How can one binder satisfy a surface that is both oily and charged? The site on this target, a lipocalin-like domain-containing protein from Brochothrix, mixes leucine, isoleucine, methionine and aromatic rings with lysine and arginine. Nonpolar groups benefit from being covered, whereas charges pay for losing their water unless they find a partner.

Target sequence: MDDTLKRIEGTWEIVATNFPMWTSGKNHNPQISYSKVSEDSSYLTDTVQFEKNDKIRKIIGTDLYQGGKFIWRGKGILKLLKSEWSVIYLSDDVLMIEFEKSMVTPSGIDVLVRKNSKIDSRQEVSDILLKTNKVEKSTLDELLWLN

Starting binder, a 126-residue nanobody: QVQLVESGGGLVQPGGSLRLSCAASGFSGFPLSRIIMGWFRQAPGQGLEAVAAILVSSGDTYYADSVKGRFTISRDNSKNTLYLQMNSLRAEDTAVYYCAFAVFLEPGSGDYKEYWGQGTLVTVSS

Backbone model:
């Protein structure tokens, strides 16, 4: 049974990434929150939250889980935007996701830790990911660690 | 200084037509390939509703279910002008209509700026 939608729910802090949006130094404390639209839905509400110029900013969309991948769509003025992404690794406290190139962003990787997790070091996160044999050290070496 | 100015609103009978225009200025130097243009509306006592949008680079469009088949979004490639053709108007289309642009200033950043017009009133009444 694939319970990815249930396991991914909640708030996650981005701790490593190669996305220019986060590596630029302009946007701080990025978080992603996922919640199921309904009990039996393949959709999540997806909220990316960050701080820019002392203000909280949000990018809101939905994720459709289909064929082992997620299809993201924006909300509001962003309704025409589409991104495809998938889970590389998911545990109770660590999430690693990969995005395909979209119209406005390159392909990229986020490593996330569940908000309020007891995990508090990049070494601990790296050790967890490398033990899985799903993640190459060279991939982690190319990421910028935000905290 | 970026400006969006809507025009073409007014009073019209149910079943009638109007064409809204949004003239854009101050976008010199912005990469047109990374612009989404859209129309939003706000009826009295209600929240803002996305009506239609167009992605400049591909021409892909979005329409709210309430307006599909009746409204057409388009743009003039040479003048940075956005249009909304509204046909078969109904009383529930009465609202202030706003033009808006989302501009992604750098490739791959995911960050964008929003620019909004002042609005134009459309009243559909017998």
């Amino acid at each position: 049974m694939d319970d990815t939608l249930k396991r991914i729910e909640g708030t996650w802090e981005i701790v490593a990434t190669n996305f220019p949006m986060w590596t630029s130094g302009k946007n701080h404390n990025p978080q992603i929150s996922y919640s199921k639209v309904s009990e039996d839905s393949s959709y999540l509400t997806d909220t990316v939250q960050f701080e820019k110029n002392d203000k909280i900013r949000k990018i809101i969309g939905t994720d459709l889980y289909q064929g082992g991948k997620f299809i993201w769509r924006g909300k509001g003025i962003l309704k025409l935007l589409k991104s495809e992404w998938s889970v590389i690794y998911l545990s109770d406290d660590v999430l690693m996701i990969e995005f395909e190139k979209s119209m406005v962003t390159p392909s990229g990787i986020d490593v996330l830790v569940r908000k309020n997790s007891k995990i508090d070091s990049r070494q601990e996160v790296s050790d967890i990911l490398l033990k899985t044999n799903k993640v190459e050290k060279s991939t982690l070496d190319e990421l910028l660690w935000l905290n | 200084q970026v400006q969006l100015v809507e025009s073409g609103g007014g009073l019209v009978q149910p079943g009638g037509s109007l064409r809204l225009s949004c003239a854009a200025s101050g976008f010199s130097g912005f990469p047109l390939s990374r612009i989404i243009m859209g129309w939003f509306r706000q009826a009295p006592g209600q929240g803002l509703e996305a009506v239609a949008a167009i992605l400049v680079s591909s021409g892909d469009t979005y329409y709210a279910d309430s307006v599909k088949g009746r409204f057409t979004i388009s743009r003039d490639n040479s003048k940075n002008t956005l249009y909304l053709q509204m046909n078969s108007l109904r009383a529930e289309d009465t609202a202030v209509y706003y033009c808006a642009f989302a501009v992604f200033l750098e490739p791959g950043s995911g960050d964008y700026k929003e620019y909004w017009g002042q609005g134009t009133l459309v009243t559909v009444s017998s």

Nothing here is measured: all structures and binding effects are computational predictions. Residues are numbered sequentially along each chain, not by an antibody scheme.

In the starting model, the binder's Phe40, Ala102 and Tyr112 lie against target Ile77. Binder Ile36, Tyr62 and Phe104 cover the stretch that follows, Leu78 to Leu81, while binder Glu106 and Asp111 pair with target Lys26 and Lys52, respectively. Each candidate is made from the best design so far and compared with it.

## Candidate 1: position 110

What G110L produces is much tighter predicted binding. The binder's Gly110, in CDR3, has no side chain and only grazes target Met21 and Ile59. Leucine reaches target Trp72, Val104 and Thr105, and its neighbors gain contacts too: binder Ser109 with target Met21, and binder Asp111 with target Phe50. A side chain here probably fills empty space and steadies a loop that glycine leaves flexible. The mutation is carried forward.

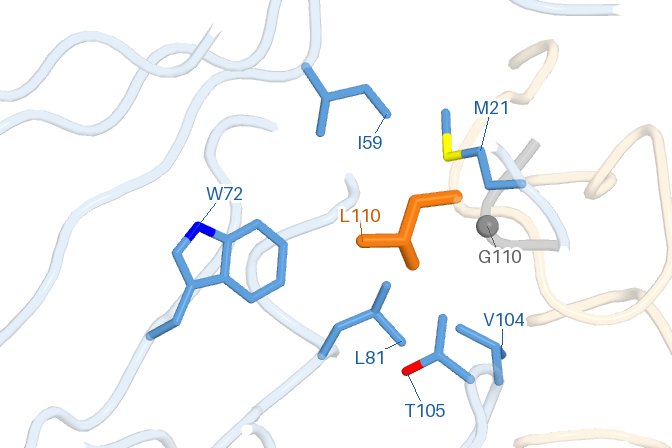
G110L near target Trp72, Val104 and Thr105, with the old residue in gray, the new side chain in orange and target residues in blue. Each close-up shows one of several predicted models, with close polar atoms joined by dashes; the text follows the consensus of the predictions, so the two can differ.

## Candidate 2: position 111

What D111R does, basically, is reduce predicted binding sharply. In CDR3, the binder's Asp111 rests on target Phe50 and forms salt bridges with target Lys52 and Arg57. With arginine, the binder cannot be placed reliably, so there are no new contacts to read. The likely trouble is a long, positive side chain facing groups that are also positive. Aspartate stays.

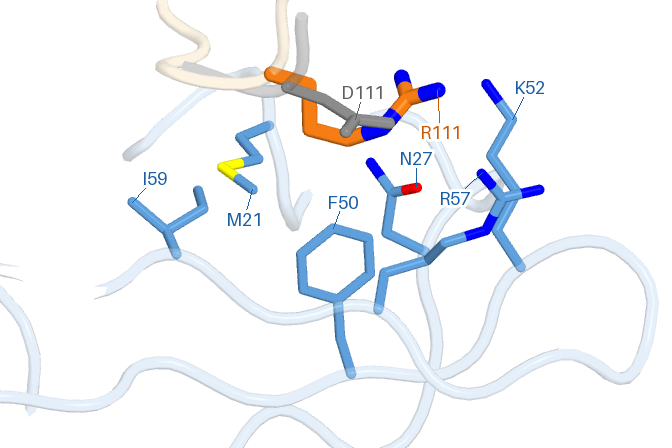
D111R with target Phe50, Lys52 and Arg57 nearby.

## Candidate 3: position 111

Swap in D111F and the nanobody ends up a weaker binder in the prediction. Phenylalanine keeps the contact with target Phe50 and adds target Met21 and Asn27, but it cannot form the aspartate's salt bridges. Binder Ser109 also leaves target Met21, and binder Leu110 leaves target Val104. The ring's packing apparently does not repay these losses, and the mutation is dropped.

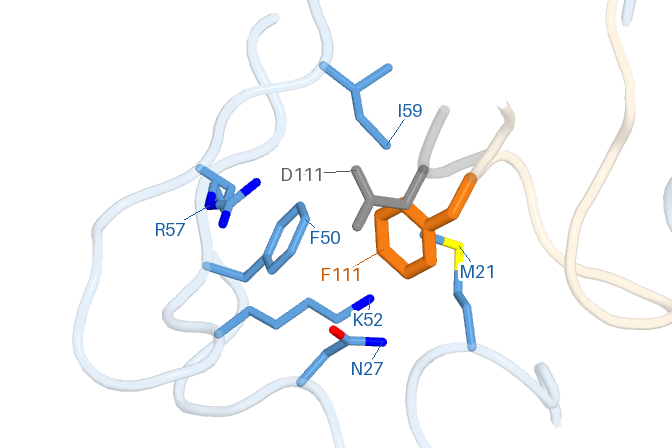
D111F among target Met21, Asn27 and Phe50.

## Candidate 4: position 100

Following A100V, the modelled complex shows essentially unchanged binding. The binder's Ala100, early in CDR3, hardly reaches target Ile77, whereas valine sits against it. Meanwhile, binder Glu114 loses its own contact with that isoleucine, and binder Leu110 loses target Val104. The gain and the losses may cancel, which is why a mutation has to be read across the whole interface. The best design so far stands.

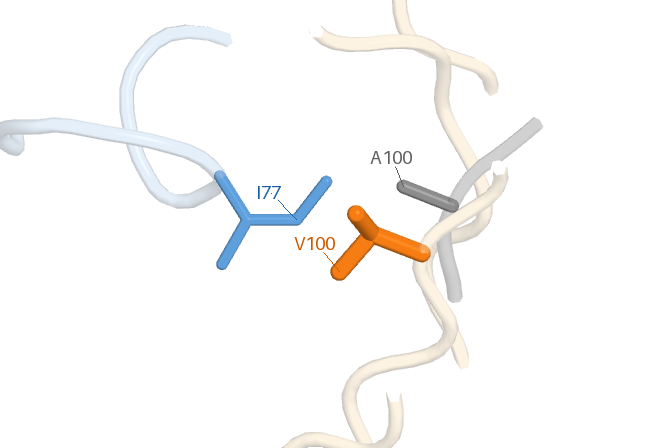
A100V beside target Ile77.

## Candidate 5: position 102

A102V seems, by prediction, to hurt binding. The binder's Ala102 in CDR3 already meets target Ile77, and valine does the same. The differences lie elsewhere: binder Ile36 trades target Leu81 for Met103 and Val104, target Leu80 passes from binder Tyr62 to Phe40, and binder Leu110 loses target Val104. This suggests that extra bulk at a snug contact nudges the binder out of position. Alanine is retained.

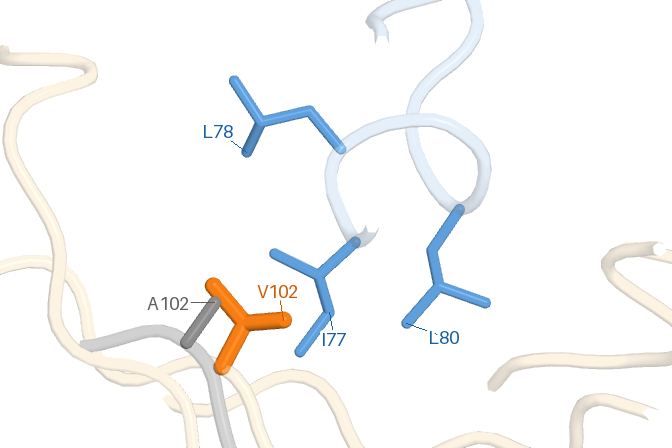
A102V next to target Ile77, Leu78 and Leu80.

## Candidate 6: position 112

Computed affinity following Y112I turns out higher. At this CDR3 position, tyrosine and isoleucine both touch target Leu78. With isoleucine, the binder's backbone also forms a hydrogen bond to target Arg57, and binder Leu110 picks up target Ile59. The smaller side chain plausibly lets the loop settle closer, so a nonpolar substitution can bring a polar benefit. Y112I joins G110L in the best design so far.

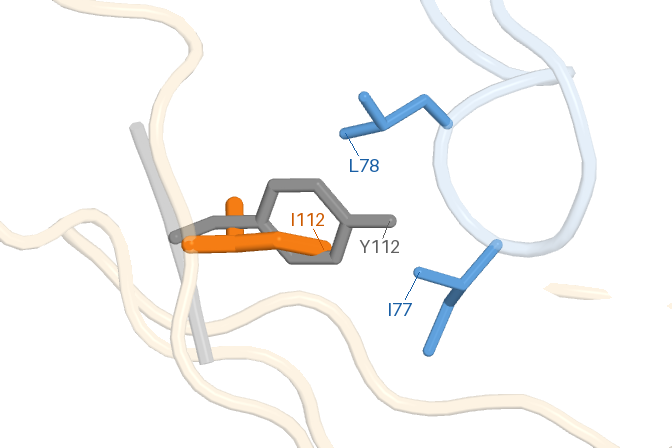
Y112I alongside target Ile77 and Leu78.

## Candidate 7: position 58

What S58D produces, where the target is concerned, is weaker predicted binding. The binder's Ser58, in CDR2, only brushes target Met103, and aspartate does no more. The contacts do not explain the decline, although an unpartnered charge near a nonpolar side chain could be costly. Serine stays.

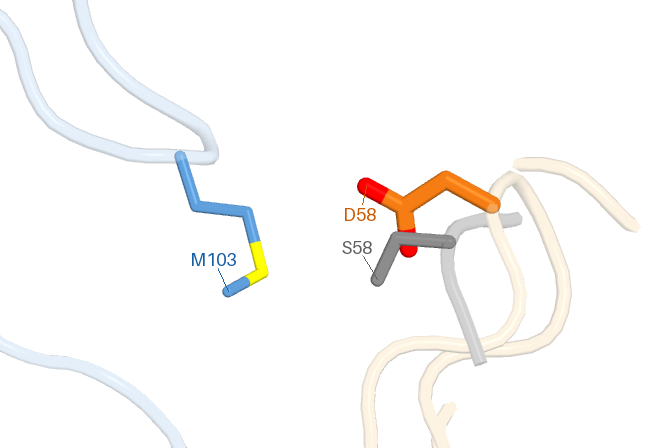
S58D near target Met103.

## Candidate 8: position 111

What D111V does is cut modelled binding severely. The binder's aspartate lies against target Phe50 and Arg57 and pairs its charge with Lys52 and Arg57; valine touches only target Met21. Hydrogen bonds also vanish, from binder Glu106 to target Asn27 and from the backbone of binder Ile112 to target Arg57. Asp111 thus appears to help organize the surrounding loop, and it is kept.

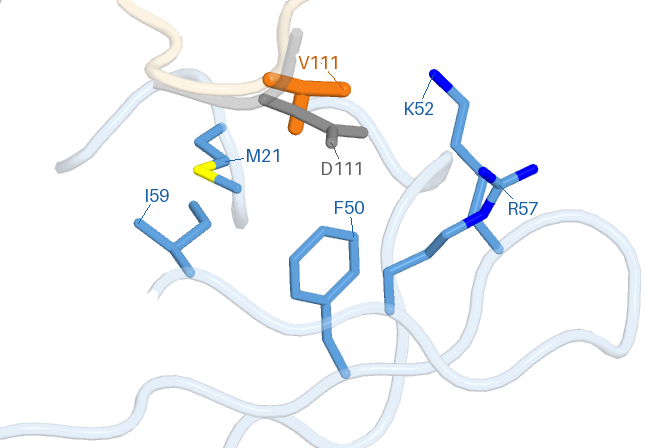
D111V with target Met21, Phe50, Lys52 and Arg57.

## Candidate 9: positions 60 and 113

Swap in D60T + K113D and the nanobody is expected to bind more strongly. In CDR2, threonine maintains the contact that binder Asp60 makes with target Met103, without the charge. In CDR3, binder Lys113 has no lasting partner on the target, whereas aspartate forms a salt bridge with target Arg57. Turning a like charge into an opposite one is an appealing explanation, but neither mutation is tested alone, so the credit belongs to the pair. Both are carried forward.

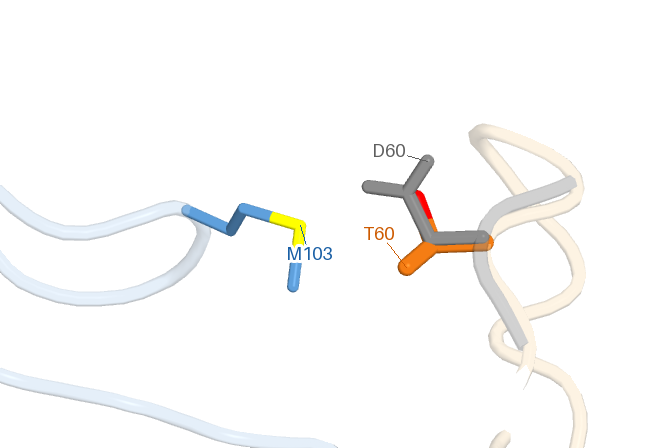
D60T beside target Met103.

## Candidate 10: position 110

Following L110T, the complex shows about the same predicted binding. The binder's leucine contacts target Ile59, Trp72 and Thr105, while threonine meets target Leu81 instead. Binder Asp111 gains target Ile59 but gives up its salt bridge to target Lys52. Since threonine does about as well, the earlier gain over glycine may owe more to having a side chain here than to leucine's particular contacts. Leucine remains.

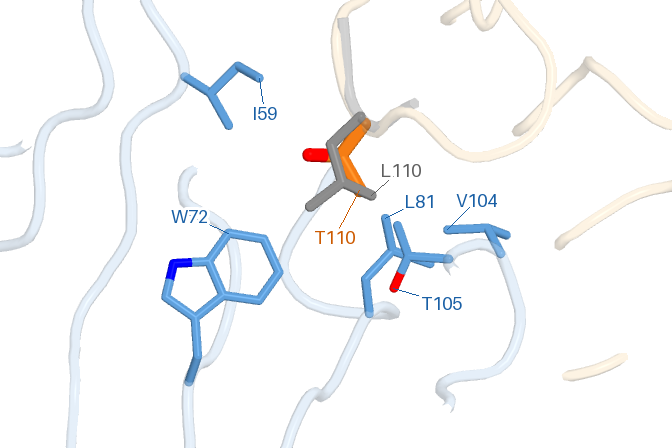
L110T among target Ile59, Trp72, Leu81 and Thr105.

## Candidate 11: positions 102 and 114

A102D + E114Y seems to hurt predicted binding badly. Before these CDR3 mutations, binder Ala102 sits on target Ile77 and binder Glu114 just skims it. Afterwards, the model offers no trustworthy arrangement of the complex. Pressing a carboxylate against isoleucine would be chemically unfavorable, but the bulky tyrosine may contribute too, and their effects cannot be separated. Neither is kept.

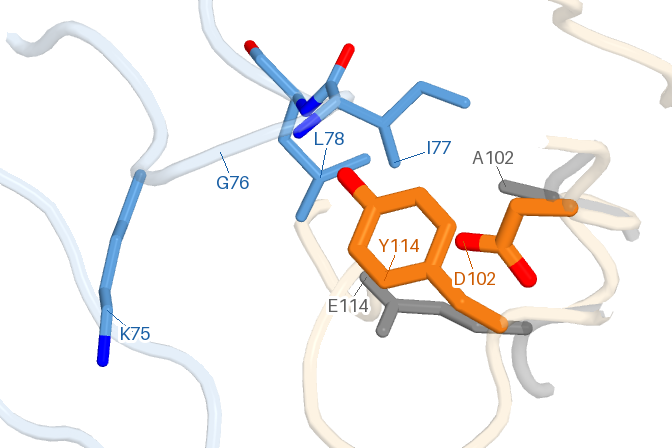
A102D + E114Y laid onto the earlier design's pose, near target Lys75, Gly76, Ile77 and Leu78.

## Candidate 12: position 111

Predicted affinity following D111E turns out far lower. Glutamate preserves the charge, the contact with target Phe50 and the salt bridges to target Lys52 and Arg57. Yet that arginine loses its hydrogen bond with the backbone of binder Ile112 and its salt bridge with binder Asp113, and binder Tyr62 parts from target Leu80. One extra methylene probably disturbs the network around the arginine, so length appears to matter as well as charge. Aspartate stays.

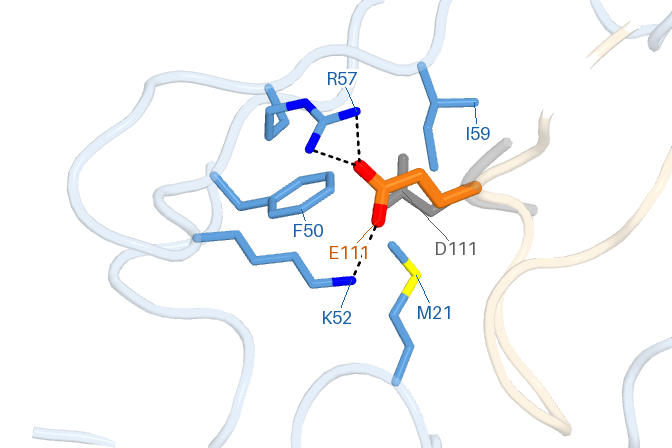
D111E with target Phe50, Lys52 and Arg57.

## Candidate 13: position 36

What I36V produces is weaker computed binding. The binder's Ile36, in CDR1, spans target Ile77, Leu80 and Leu81. Valine is one carbon smaller and reaches only Ile77. Both side chains are branched and nonpolar, so reduced coverage of this helical patch is the likely cause. Isoleucine is retained.

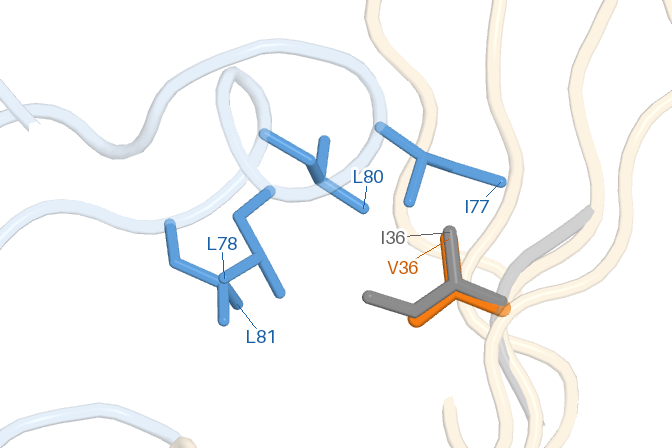
I36V facing target Ile77, Leu80 and Leu81.

## Candidate 14: position 106

What E106A does, in the prediction, is reduce binding. The binder's Glu106, in CDR3, makes a hydrogen bond to target Asn27 and a salt bridge with target Lys52. Alanine can make neither and finds no other persistent contact. These polar interactions seem worth the cost of drawing a charge partly out of water, and glutamate stays.

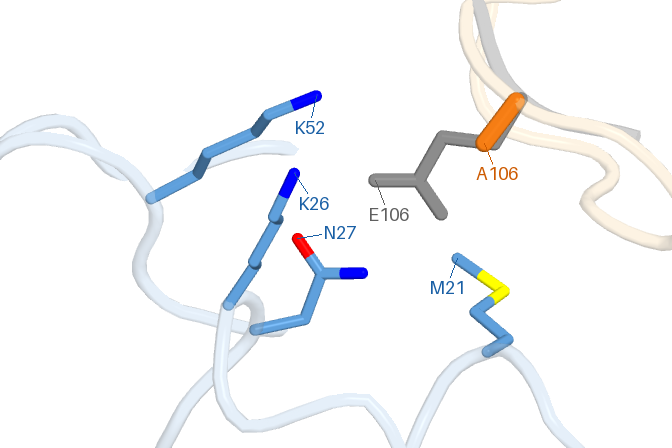
E106A near target Lys26, Asn27 and Lys52.

## Candidate 15: positions 109 and 114

Swap in S109T + E114Y and the modelled nanobody ends up a far weaker binder. Both positions are in CDR3. Threonine touches target Met21 as serine does. Tyrosine lies against target Ile77 and hydrogen-bonds to its backbone, where glutamate makes only glancing contact.

Elsewhere, binder Ala50, Ala53 and Tyr62 gain target Leu80, Ile77 and Leu81, respectively. However, binder Ile36 and Phe104 lose target Leu81, and binder Ala102 loses target Ile77. The interface seems to shift into a poorer fit, though neither mutation can be blamed alone. Both are dropped.

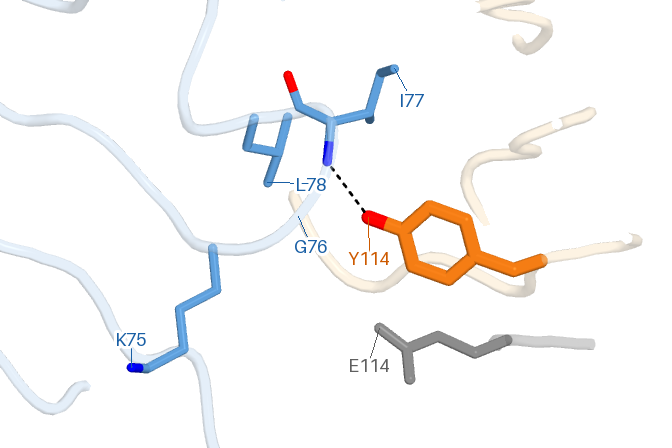
E114Y beside target Lys75, Gly76, Ile77 and Leu78.

## Candidate 16: position 100

Following A100M, the complex shows improved predicted binding. Methionine settles against target Ile77, which the binder's alanine scarcely reaches, although binder Ile36 loses target Leu81. Valine also reaches Ile77 in candidate 4, without benefit, so contact alone is not the explanation. A flexible, unbranched chain may fit more comfortably, though the two are tested in different backgrounds. A100M is carried forward.

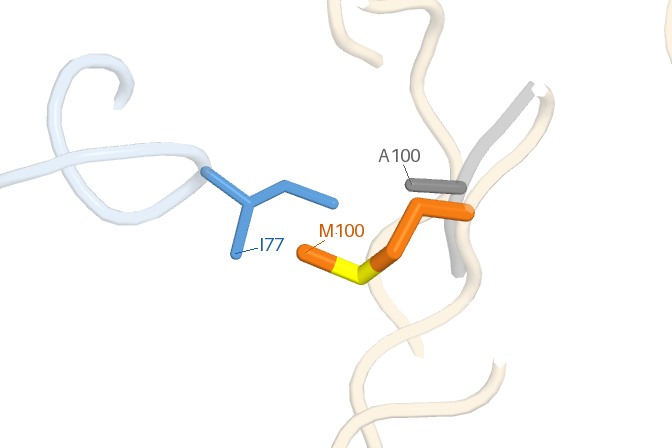
A100M next to target Ile77.

## Candidate 17: positions 108 and 110

G108E + L110I seems to hurt binding in the model. In CDR3, binder Gly108 lightly touches target Val104, Thr105 and Pro106, whereas glutamate lies against target Pro20 and Pro106. Isoleucine keeps leucine's contacts with target Ile59 and Trp72 and exchanges Thr105 for Leu81 and Val104. The added contacts do not account for the decline. An unpaired charge, lost glycine flexibility or altered branching could each contribute, and the pair is dropped.

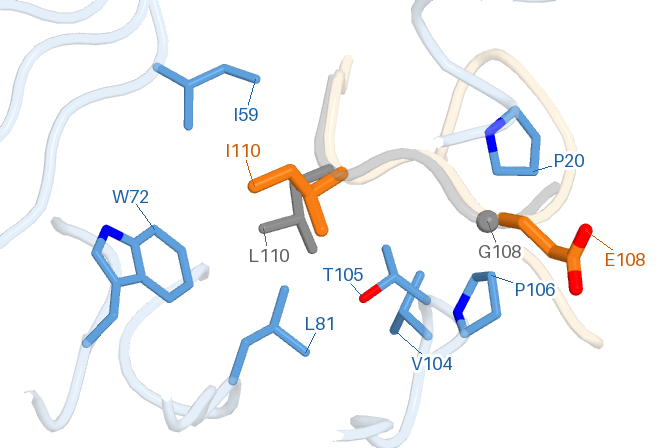
G108E + L110I among target Pro20, Ile59, Trp72, Val104 and Pro106.

## What the predictions favor

The best design overall is candidate 16, which carries D60T + A100M + G110L + Y112I + K113D and is predicted to bind far better than the starting nanobody.

Final sequence: QVQLVESGGGLVQPGGSLRLSCAASGFSGFPLSRIIMGWFRQAPGQGLEAVAAILVSSGTTYYADSVKGRFTISRDNSKNTLYLQMNSLRAEDTAVYYCMFAVFLEPGSLDIDEYWGQGTLVTVSS

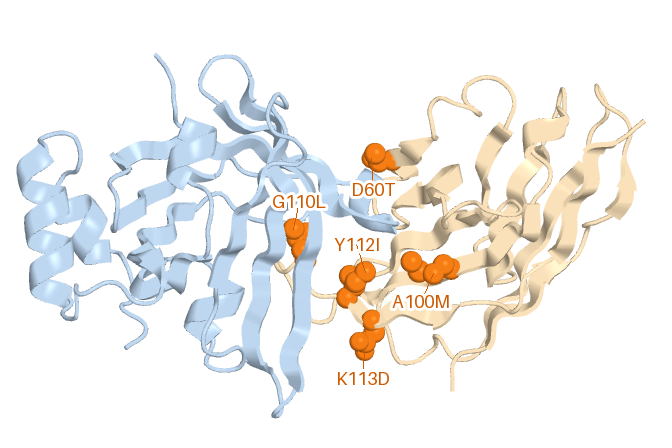
The whole final complex, with the target in pale blue, the binder in pale orange and the side chains that differ from the start as orange spheres.

Over the target's helical stretch from Ile77 to Leu81, the predictions favor nonpolar side chains of carefully matched size. On the binder, that means isoleucine at 36, a long, flexible methionine at 100, a small alanine at 102 and isoleucine rather than tyrosine at 112. Binder Phe40, Leu55, Tyr62 and Phe104 complete this surface, though no candidate varies them. Binder position 110, near target Trp72, does much better with leucine than with glycine, and threonine serves about as well as leucine.

Opposite target Lys52 and Arg57, the predictions favor precisely placed acids. Binder Asp111 tolerates none of the replacements tried, even glutamate. It is supported by Glu106 and by Asp113, which is favored in combination with Thr60.

They argue against a positive or nonpolar residue at binder position 111, added bulk at 102, aspartate at 58 and trimming the side chains at 36 or 106. More broadly, they favor covering the target's nonpolar surface in ways that leave the polar network around its Arg57 intact.